# Substitutions in a minibinder against a bacterial Xaa-Pro aminopeptidase

The binder covers a largely nonpolar surface of a bacterial Xaa-Pro aminopeptidase, made up of an exposed strand edge, the neighbouring strand and loops, and a short helix near the end of the chain. The structures and binding effects described here are model predictions, and experiments might show otherwise.

Target sequence: MLMDVGAEYGNYASDMTRCIPVSGRFTGRQRAVYNAVLSVMQDAMKLLRPGVSLHDYHKEVGDLMTAQLLDLKLIDRHDVEKQNPAWPAYKKYFMHGTSHFIGLDVHDVGHWHEPIAPGHVFTVEPGMYIREENLGIRLENDIVITEDGFHDLMAHIPLEADAIESAMNV

Starting 70-residue binder: VKVEVEVEQISPNFLRMRIKDEDGDVVIVRIRSPGPLTRESFKRVRNFIFLIFGINPDDVEERFINFHLQ

Computed backbone of the complex, before any changes:
Amino acid sequence: MLMDVGAEYGNYASDMTRCIPVSGRFTGRQRAVYNAVLSVMQDAMKLLRPGVSLHDYHKEVGDLMTAQLLDLKLIDRHDVEKQNPAWPAYKKYFMHGTSHFIGLDVHDVGHWHEPIAPGHVFTVEPGMYIREENLGIRLENDIVITEDGFHDLMAHIPLEADAIESAMNV
Amino acid sequence: VKVEVEVEQISPNFLRMRIKDEDGDVVIVRIRSPGPLTRESFKRVRNFIFLIFGINPDDVEERFINFHLQ
Repeated sequence: MLMDVGAEYGNYASDMTRCIPVSGRFTGRQRAVYNAVLSVMQDAMKLLRPGVSLHDYHKEVGDLMTAQLLDLKLIDRHDVEKQNPAWPAYKKYFMHGTSHFIGLDVHDVGHWHEPIAPGHVFTVEPGMYIREENLGIRLENDIVITEDGFHDLMAHIPLEADAIESAMNV
Repeated sequence: VKVEVEVEQISPNFLRMRIKDEDGDVVIVRIRSPGPLTRESFKRVRNFIFLIFGINPDDVEERFINFHLQ
């Protein structure tokens, strides 16, 4: 079983989410799904770049999630080939947006439909929810977009499965 | 540095921690479990939370509200 831990800072909408094992140790299956979600998260943070539209970004993350679900054998190539483009096969297990603009400045909120720009702050929060296994994972960091990349506001917080286990079993 | 930690049990599966440092800065941490929390699982999640916020347990004043763990 996995616990959800969410942290929220004072007057700023700075959000962090971790899924951590109740027993202090991930099972083999929990670890496999956790690492799949983590892989999507890390790749998604690299895709948020100046000039990229959120529509195209979310579409690319959908492709990343599809690859992980294929690896886990939760969907197969037939599912992908015959999918409805408006509701891709990966949405069976991941049905919400990956990122939301949380803004550095209230003035900039009115322009969030514009291409991604330096100084913008976004959540990166992919998840995988497998009802048939009673298993759900969501990981969330906030990032600040820079001119040539991003700054992970939560880089100091344990994210890797082994680091989570170490933190829980001091 | 003295840190005030208030742990409120909202339900058997849901805890809320309010963490306040000496400067008056506040972090709210919400812990949701699929089953009822135990003293052992609470200790593990508390260790994790103290680690990620750099909190030394020796500097903590804890208060518990409606707190009934097995």

The binder's third strand pairs with the target through backbone hydrogen bonds to target Asp4, Gly6, Glu8 and Gly10. Its first helix lies alongside, with binder Phe48 set among target Arg18, Ile20, Pro158, Ile164, Ala167 and Met168. All substitutions are in the binder, and each trial is compared with the parent sequence, the best design up to that point.

## The helix face and the strand beside it

In trial 1, p.Arg44Tyr + p.Val45Phe is predicted to bind less well than the parent sequence. In the helix, Arg44 hydrogen-bonds to the backbone of target Ser23 and rests against Ser23 and Met168. Tyrosine adds contact with target Gly24 and Asn169 but loses the bond. Val45 fits against target Met3 and Ile20, which phenylalanine only grazes, suggesting that the ring is too bulky to settle there.

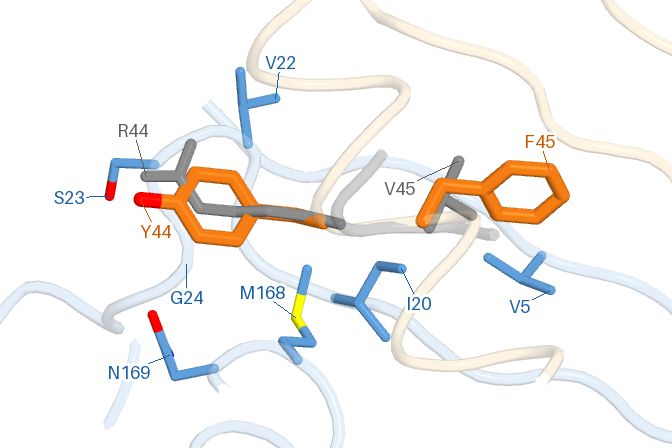
The p.Arg44Tyr + p.Val45Phe sites near target Ile20, Ser23 and Met168, with old side chains gray, new ones orange and target residues blue. The close-ups each come from a single predicted structure, whose polar contacts are dashed; the description keeps to bonds found in a majority of the models.

In trial 2, the binder with p.Pro34Ile + p.Arg44Tyr is expected to underperform the parent sequence. Tyr44 again lacks the bond to target Ser23. In the loop after the strand, Pro34 lies against target Met1 and Leu2, whereas isoleucine only brushes Asn134 and Gly136. The pairing also slips: binder Ile28 bonds to target Gly6 instead of Glu8, and two other backbone bonds disappear, which may account for the decline.

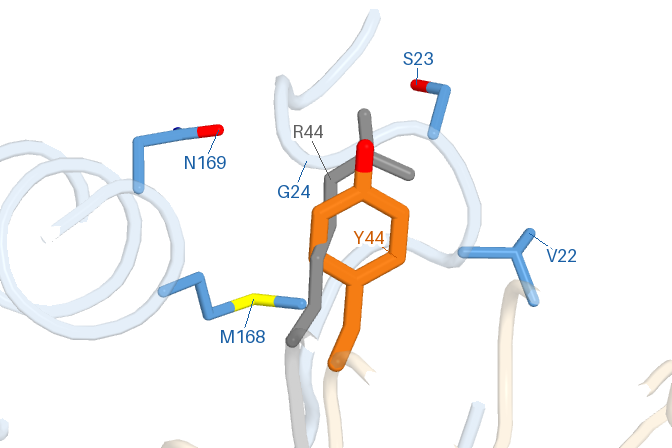
The p.Arg44Tyr site near target Ser23 and Met168.

In trial 3, p.Val29Ser is binding-neutral in the model. Val29, in the pairing strand, has little contact with target Val5, Gly6 and Ala7. Serine adds a hydrogen bond to the Gly6 backbone, but a hydroxyl must give up water to form such a bond, which may cancel the benefit.

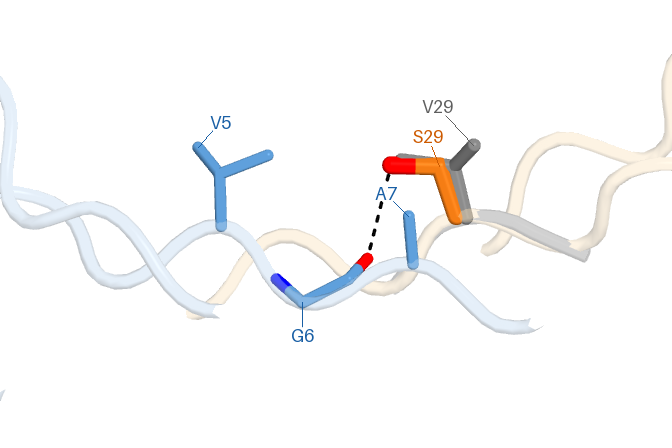
The p.Val29Ser site beside target Val5, Gly6 and Ala7.

In trial 4, the predicted effect of p.Pro34Ser + p.Arg44Leu on binding is favorable. Unlike proline, serine has a backbone NH and a hydroxyl, and Ser34 forms two hydrogen bonds to the backbone of target Leu2. Leu44 gives up arginine's hydrogen bond but stays against target Ser23 and Met168, a nonpolar partner suited to methionine. Binder Ile31 and Leu37 now reach target Met3, and binder Asn47 bonds to the Met168 backbone. Either substitution could be responsible, and both enter the parent sequence.

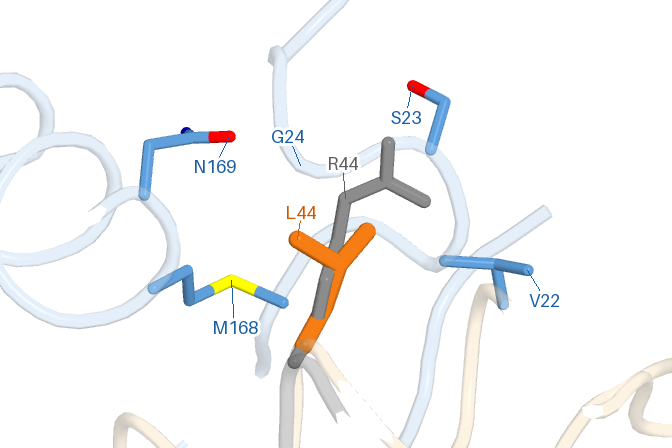
The p.Arg44Leu site near target Ser23 and Met168.

## The pairing strand

In trial 5, the computed affinity of p.Ile28Leu + p.Ser33Ala is maintained. Leu28 keeps isoleucine's backbone bond to target Glu8, which needs no particular side chain. At the strand's end, Ala33 settles against target Met3, which serine hardly reaches. That small contact brings no evident benefit, and neither substitution is kept.

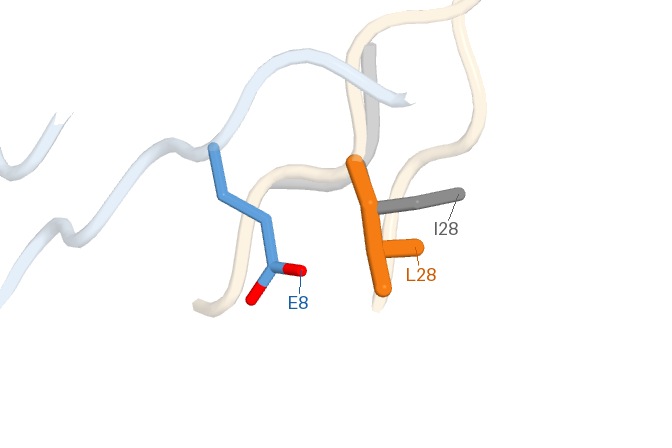
The p.Ile28Leu site opposite target Glu8.

In trial 6, the affinity of p.Arg30Tyr + p.Asn47Leu is estimated to be lower than that of the parent sequence. Tyr30 preserves the backbone bond to target Gly6 but replaces a salt bridge to Glu8 with simple packing. In the helix, Asn47 bonds to the target Met168 backbone and touches Met168 and Val170, while leucine holds no stable contact. Binder Phe48 also loses Met168, so a loosened helix is a plausible cause.

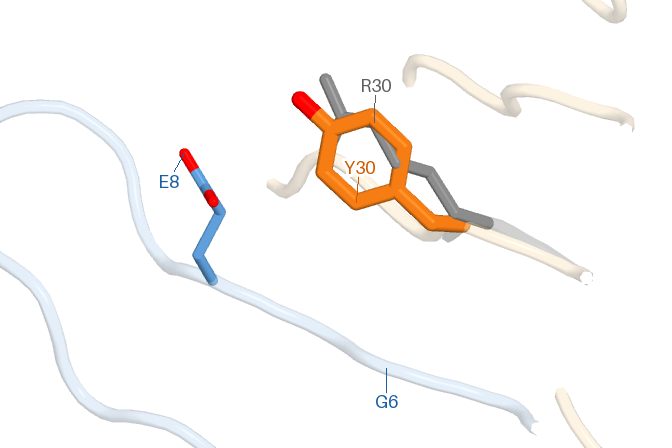
The p.Arg30Tyr site opposite target Gly6 and Glu8.

## The helix and the hydrophobic pocket

In trial 7, p.Ser41Gly + p.Phe48His is predicted to bind far worse than the parent sequence. Ser41 originally touches target Val22, and Phe48 fills the pocket around target Ile20, Ile164 and Met168. The variant cannot be placed reliably on the target, so its contacts are unknown. Glycine tends to destabilize helices, and histidine is smaller and more polar than phenylalanine; either could contribute.

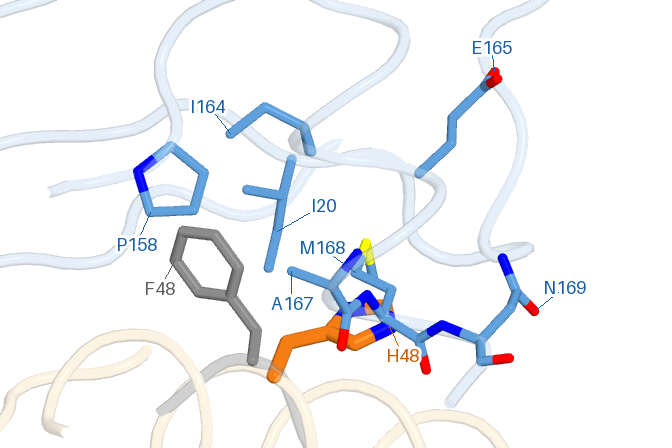
The p.Phe48His site near target Ile20, Ile164 and Met168, with the variant laid onto the earlier design's pose.

In trial 8, the binder with p.Leu51Val is expected to outbind the parent sequence. Both leucine and valine rest on target Ala167, and the only other change is the loss of the backbone-to-backbone bond between binder Ser34 and target Leu2. The contacts do not explain the gain, although a shorter side chain may sit more easily against the target helix. Val51 is carried forward.

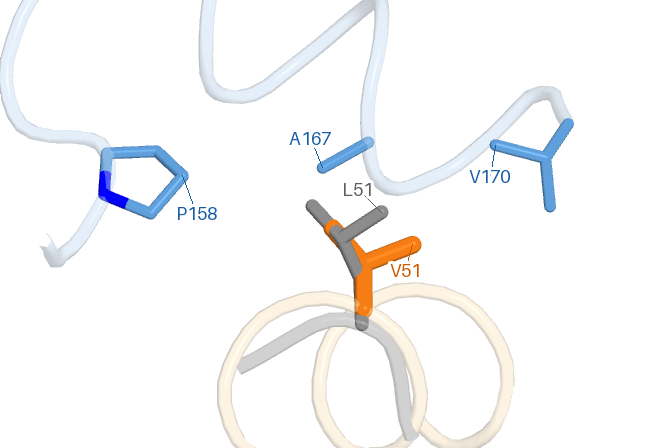
The p.Leu51Val site near target Pro158, Ala167 and Val170.

In trial 9, p.Val45Ile + p.Phe48Met greatly hinders predicted binding. Ile45 keeps valine's contact with target Met3 but loses Ile20. Met48 reaches all of phenylalanine's partners except target Pro158 and adds a backbone bond to Ala167. A flexible chain may fill the pocket less well than a flat ring, though the cost cannot be divided between the two substitutions.

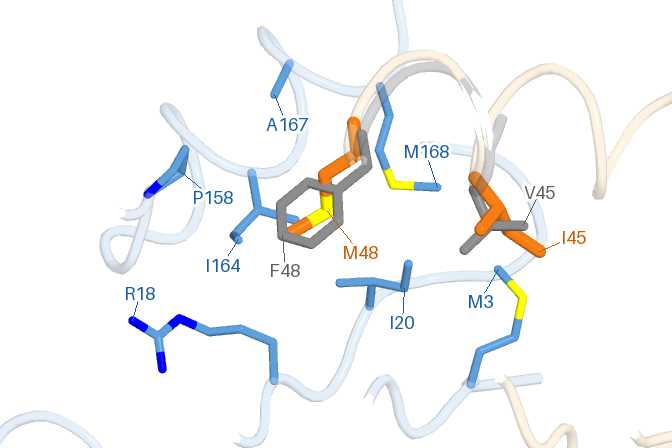
The p.Val45Ile + p.Phe48Met sites near target Met3, Ile20 and Met168.

In trial 10, the modelled effect of p.Leu44Asp + p.Phe53Tyr on binding is strongly unfavorable. Asp44 loses leucine's packing on target Ser23 and Met168 and only skims Val22 and Met168, where a short, charged group is probably ill suited. Tyr53, further along the helix, keeps phenylalanine's contact with target Tyr9 and adds a hydrogen bond to it. Meanwhile, the bonds from binder Val26 to target Gly10 and from binder Asn47 to target Met168 are lost.

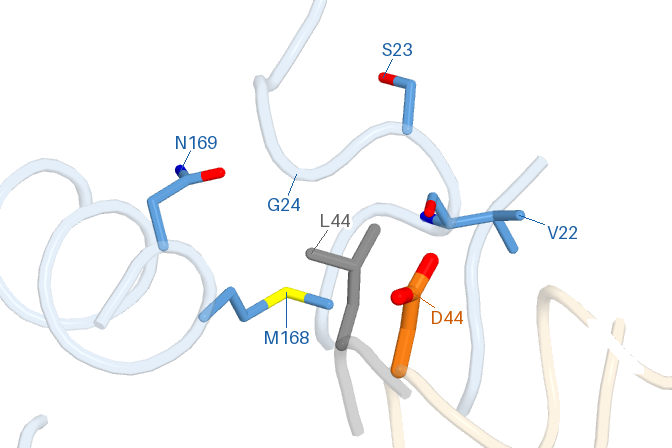
The p.Leu44Asp site near target Val22, Ser23 and Met168.

In trial 11, the computed affinity of p.Leu37His + p.Leu44Arg falls sharply. His37, in the loop before the helix, touches target Met3 as leucine does, but is more polar. Arg44 recovers its bond to the target Ser23 backbone, yet neither it nor binder Asn47 packs against Met168. Nonpolar contact may matter more here than that bond, although histidine could share the blame.

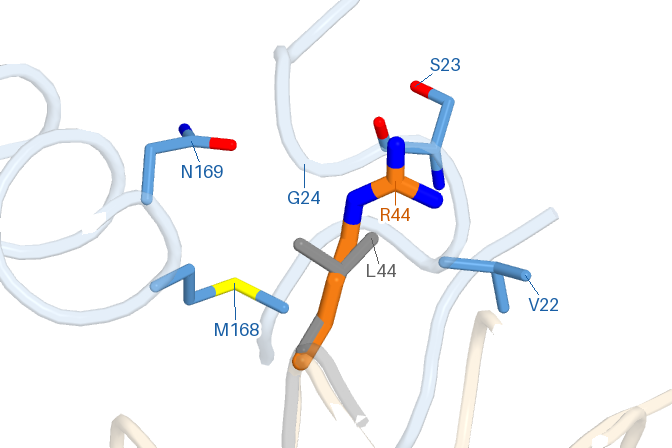
The p.Leu44Arg site near target Ser23 and Met168.

In trial 12, the affinity of p.Val27Glu + p.Phe48Val is estimated to be far below that of the parent sequence. In the strand, Glu27 abandons valine's contact with target Tyr9 and sits loosely by the like-charged Glu8. Val48 retains target Ile20, Ala167 and Met168 but cannot reach Arg18, Pro158 or Ile164. An underfilled pocket and charge repulsion are both plausible costs.

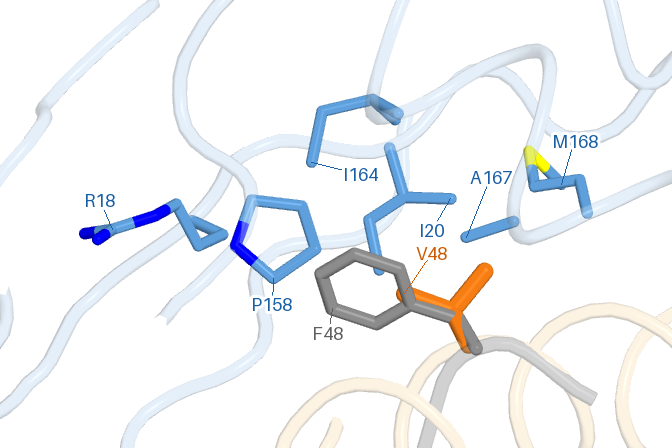
The p.Phe48Val site among target Arg18, Ile20, Ile164 and Met168.

In trial 13, p.Phe48Tyr is predicted to bind about as well as the parent sequence, which keeps phenylalanine. Tyrosine holds every pocket contact except target Pro158, so that contact alone appears dispensable. Set against the histidine, methionine and valine variants, this suggests that the pocket prefers a large six-membered aromatic ring, though each of those carries a second substitution.

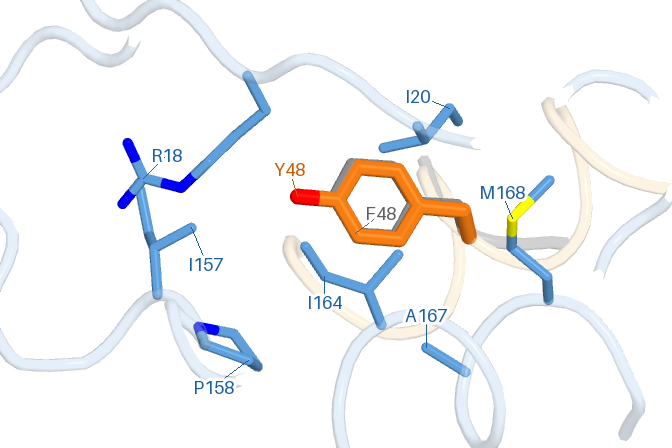
The p.Phe48Tyr site among target Arg18, Ile20, Pro158 and Met168.

## The strand edge and the pocket rim

In trial 14, the binder with p.Ile28Leu alone is expected to match the parent sequence. As in trial 5, the backbone bond to target Glu8 survives the exchange. Binder Ile31 loses its contact with target Met3 at no apparent cost, so that same loss is a weak explanation for declines in other trials.

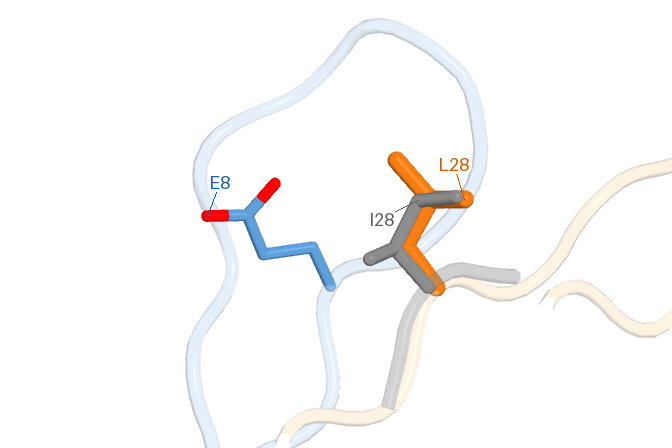
The p.Ile28Leu site beside target Glu8.

In trial 15, p.Val27His + p.Ser41Ile severely hinders binding in the model. His27 lies against target Tyr9, as valine does. Ile41 packs against target Met3 and Val22, which serine only brushes in this parent sequence, but binder Leu44 loses both Ser23 and Met168. The added bulk may lift the neighbouring helix turn off the target, though an effect of histidine cannot be excluded.

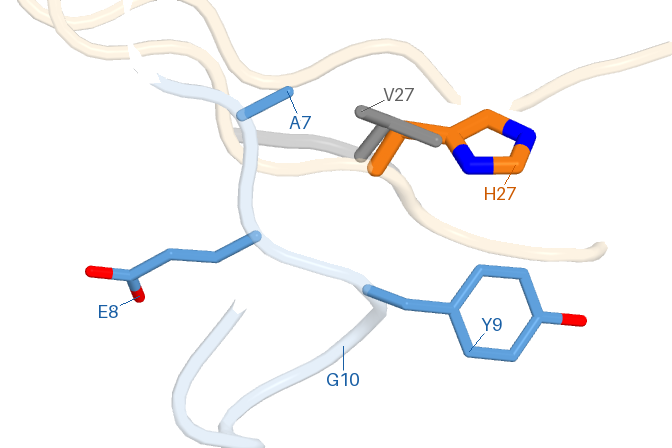
The p.Val27His site near target Glu8, Tyr9 and Gly10.

In trial 16, the predicted effect of p.Leu44Ile on binding is unfavorable. Isoleucine loses leucine's packing against target Ser23 and Met168, keeping only a glancing contact with Val22 and Met168. Binder Asn47 also loses both its bond to and its packing on Met168. Because the two side chains are isomers, this single substitution points to shape: leucine branches further from the backbone and appears to reach the pocket rim better.

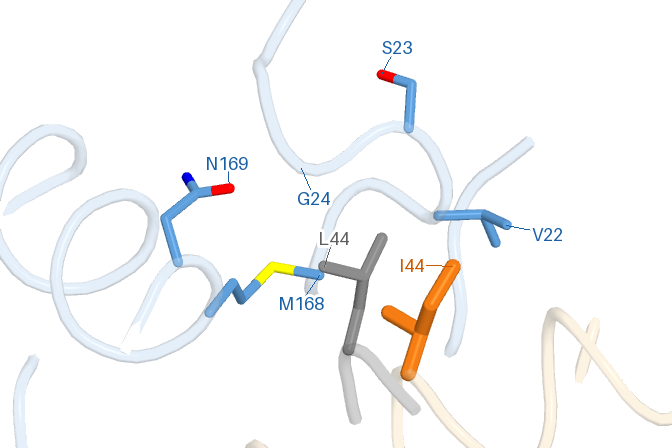
The p.Leu44Ile site near target Val22, Ser23 and Met168.

In trial 17, the computed affinity of p.Arg30Gln is essentially unchanged. Glutamine keeps the backbone bond to target Gly6 and loses the salt bridge to Glu8. The bridge therefore seems to add little, as is common for exposed charge pairs. This suggests that the decline in trial 6 comes from Leu47 or the tyrosine ring rather than from the missing charge.

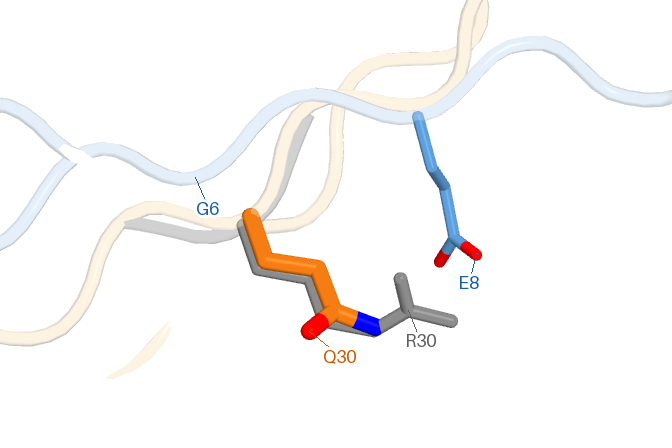
The p.Arg30Gln site opposite target Gly6 and Glu8.

In trial 18, the affinity of p.Val27Asn + p.Leu44Ile is estimated to be much lower than that of the parent sequence. Ile44 again makes little contact, and binder Asn47 now loses target Val170 as well as Met168. Asn27 stays against target Tyr9 but forms no hydrogen bond to offset its polarity. The decline exceeds that of p.Leu44Ile alone, suggesting that asparagine adds a cost of its own.

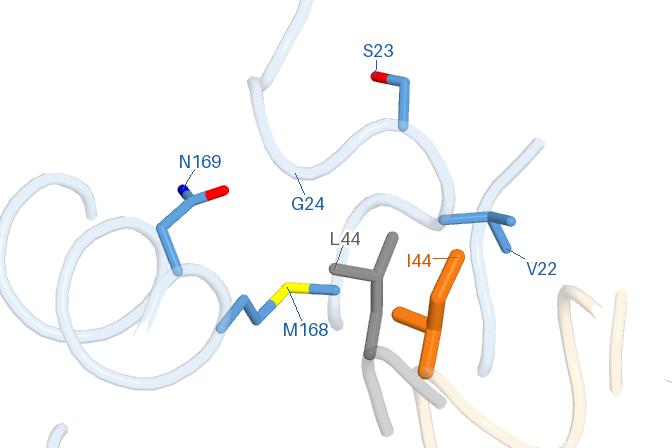
The p.Leu44Ile site beside target Ser23, Met168 and Asn169.

In trial 19, p.Val27Ser + p.Gly35Glu is predicted to bind better than the parent sequence. Ser27 trades valine's contact with target Tyr9 for a hydrogen bond to the Gly10 backbone, which glutamate, histidine and asparagine do not make. In the loop, Glu35 lies against target Met1 and Val22, where glycine scarcely reaches Met1. Binder Ser34 again makes both bonds to target Leu2, and binder Ser33 gains contact with Met3 as Leu37 loses it. Neither substitution is tested alone, and both are kept.

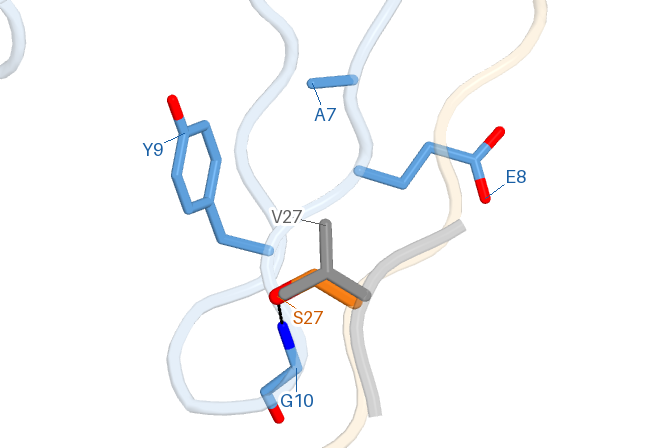
The p.Val27Ser site near target Tyr9 and Gly10.

## The resulting interface

The best design overall carries p.Val27Ser + p.Pro34Ser + p.Gly35Glu + p.Arg44Leu + p.Leu51Val. It is predicted to bind far better than the starting binder, and its interface is modelled with confidence.

Final binder sequence: VKVEVEVEQISPNFLRMRIKDEDGDVSIVRIRSSEPLTRESFKLVRNFIFVIFGINPDDVEERFINFHLQ

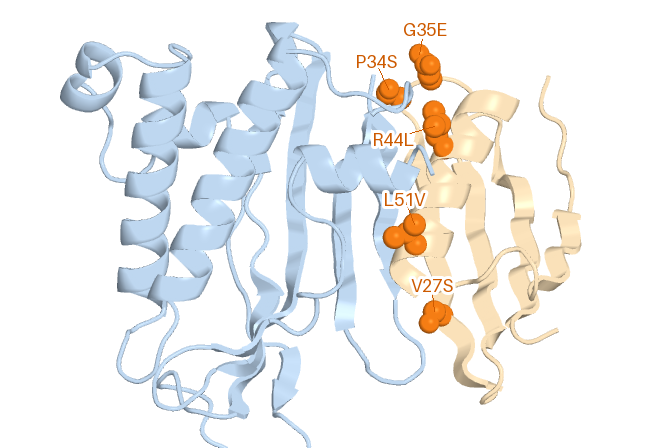
The final complex, with the target pale blue, the binder pale orange and side chains that differ from the start shown as orange spheres.

## What the target asks of a binder

The predictions favor a strand held in register, with binder positions 26, 28, 30 and 32 bonded to the backbone of target Gly10, Glu8, Gly6 and Asp4. Conservative or modest changes are tolerated at 28, 29 and 30, and the salt bridge appears optional. At the strand's ends, they favor serines at 27 and 34 that can bond to the target backbone, and Glu35 against target Met1 and Val22, although each is supported only as part of a pair.

On the helix, the predictions favor phenylalanine or tyrosine at 48 in the hydrophobic pocket, leucine at 44 against target Ser23 and Met168, and valine at 51 over target Ala167. The best design also keeps Val45 against target Met3 and Ile20, Asn47 bonded to the target Met168 backbone, Ile52 on target Ile157 and Pro158, and Phe53 on target Tyr9.

The clearest substitution to avoid is isoleucine at 44. Paired trials also argue against charged or aromatic residues at 44, smaller or flexible ones at 48, extra bulk at 41 or 45, and polar residues larger than serine at 27. An added hydrogen bond or contact does not by itself improve predicted binding, and variants that pull the helix away from target Met168 consistently fare worse.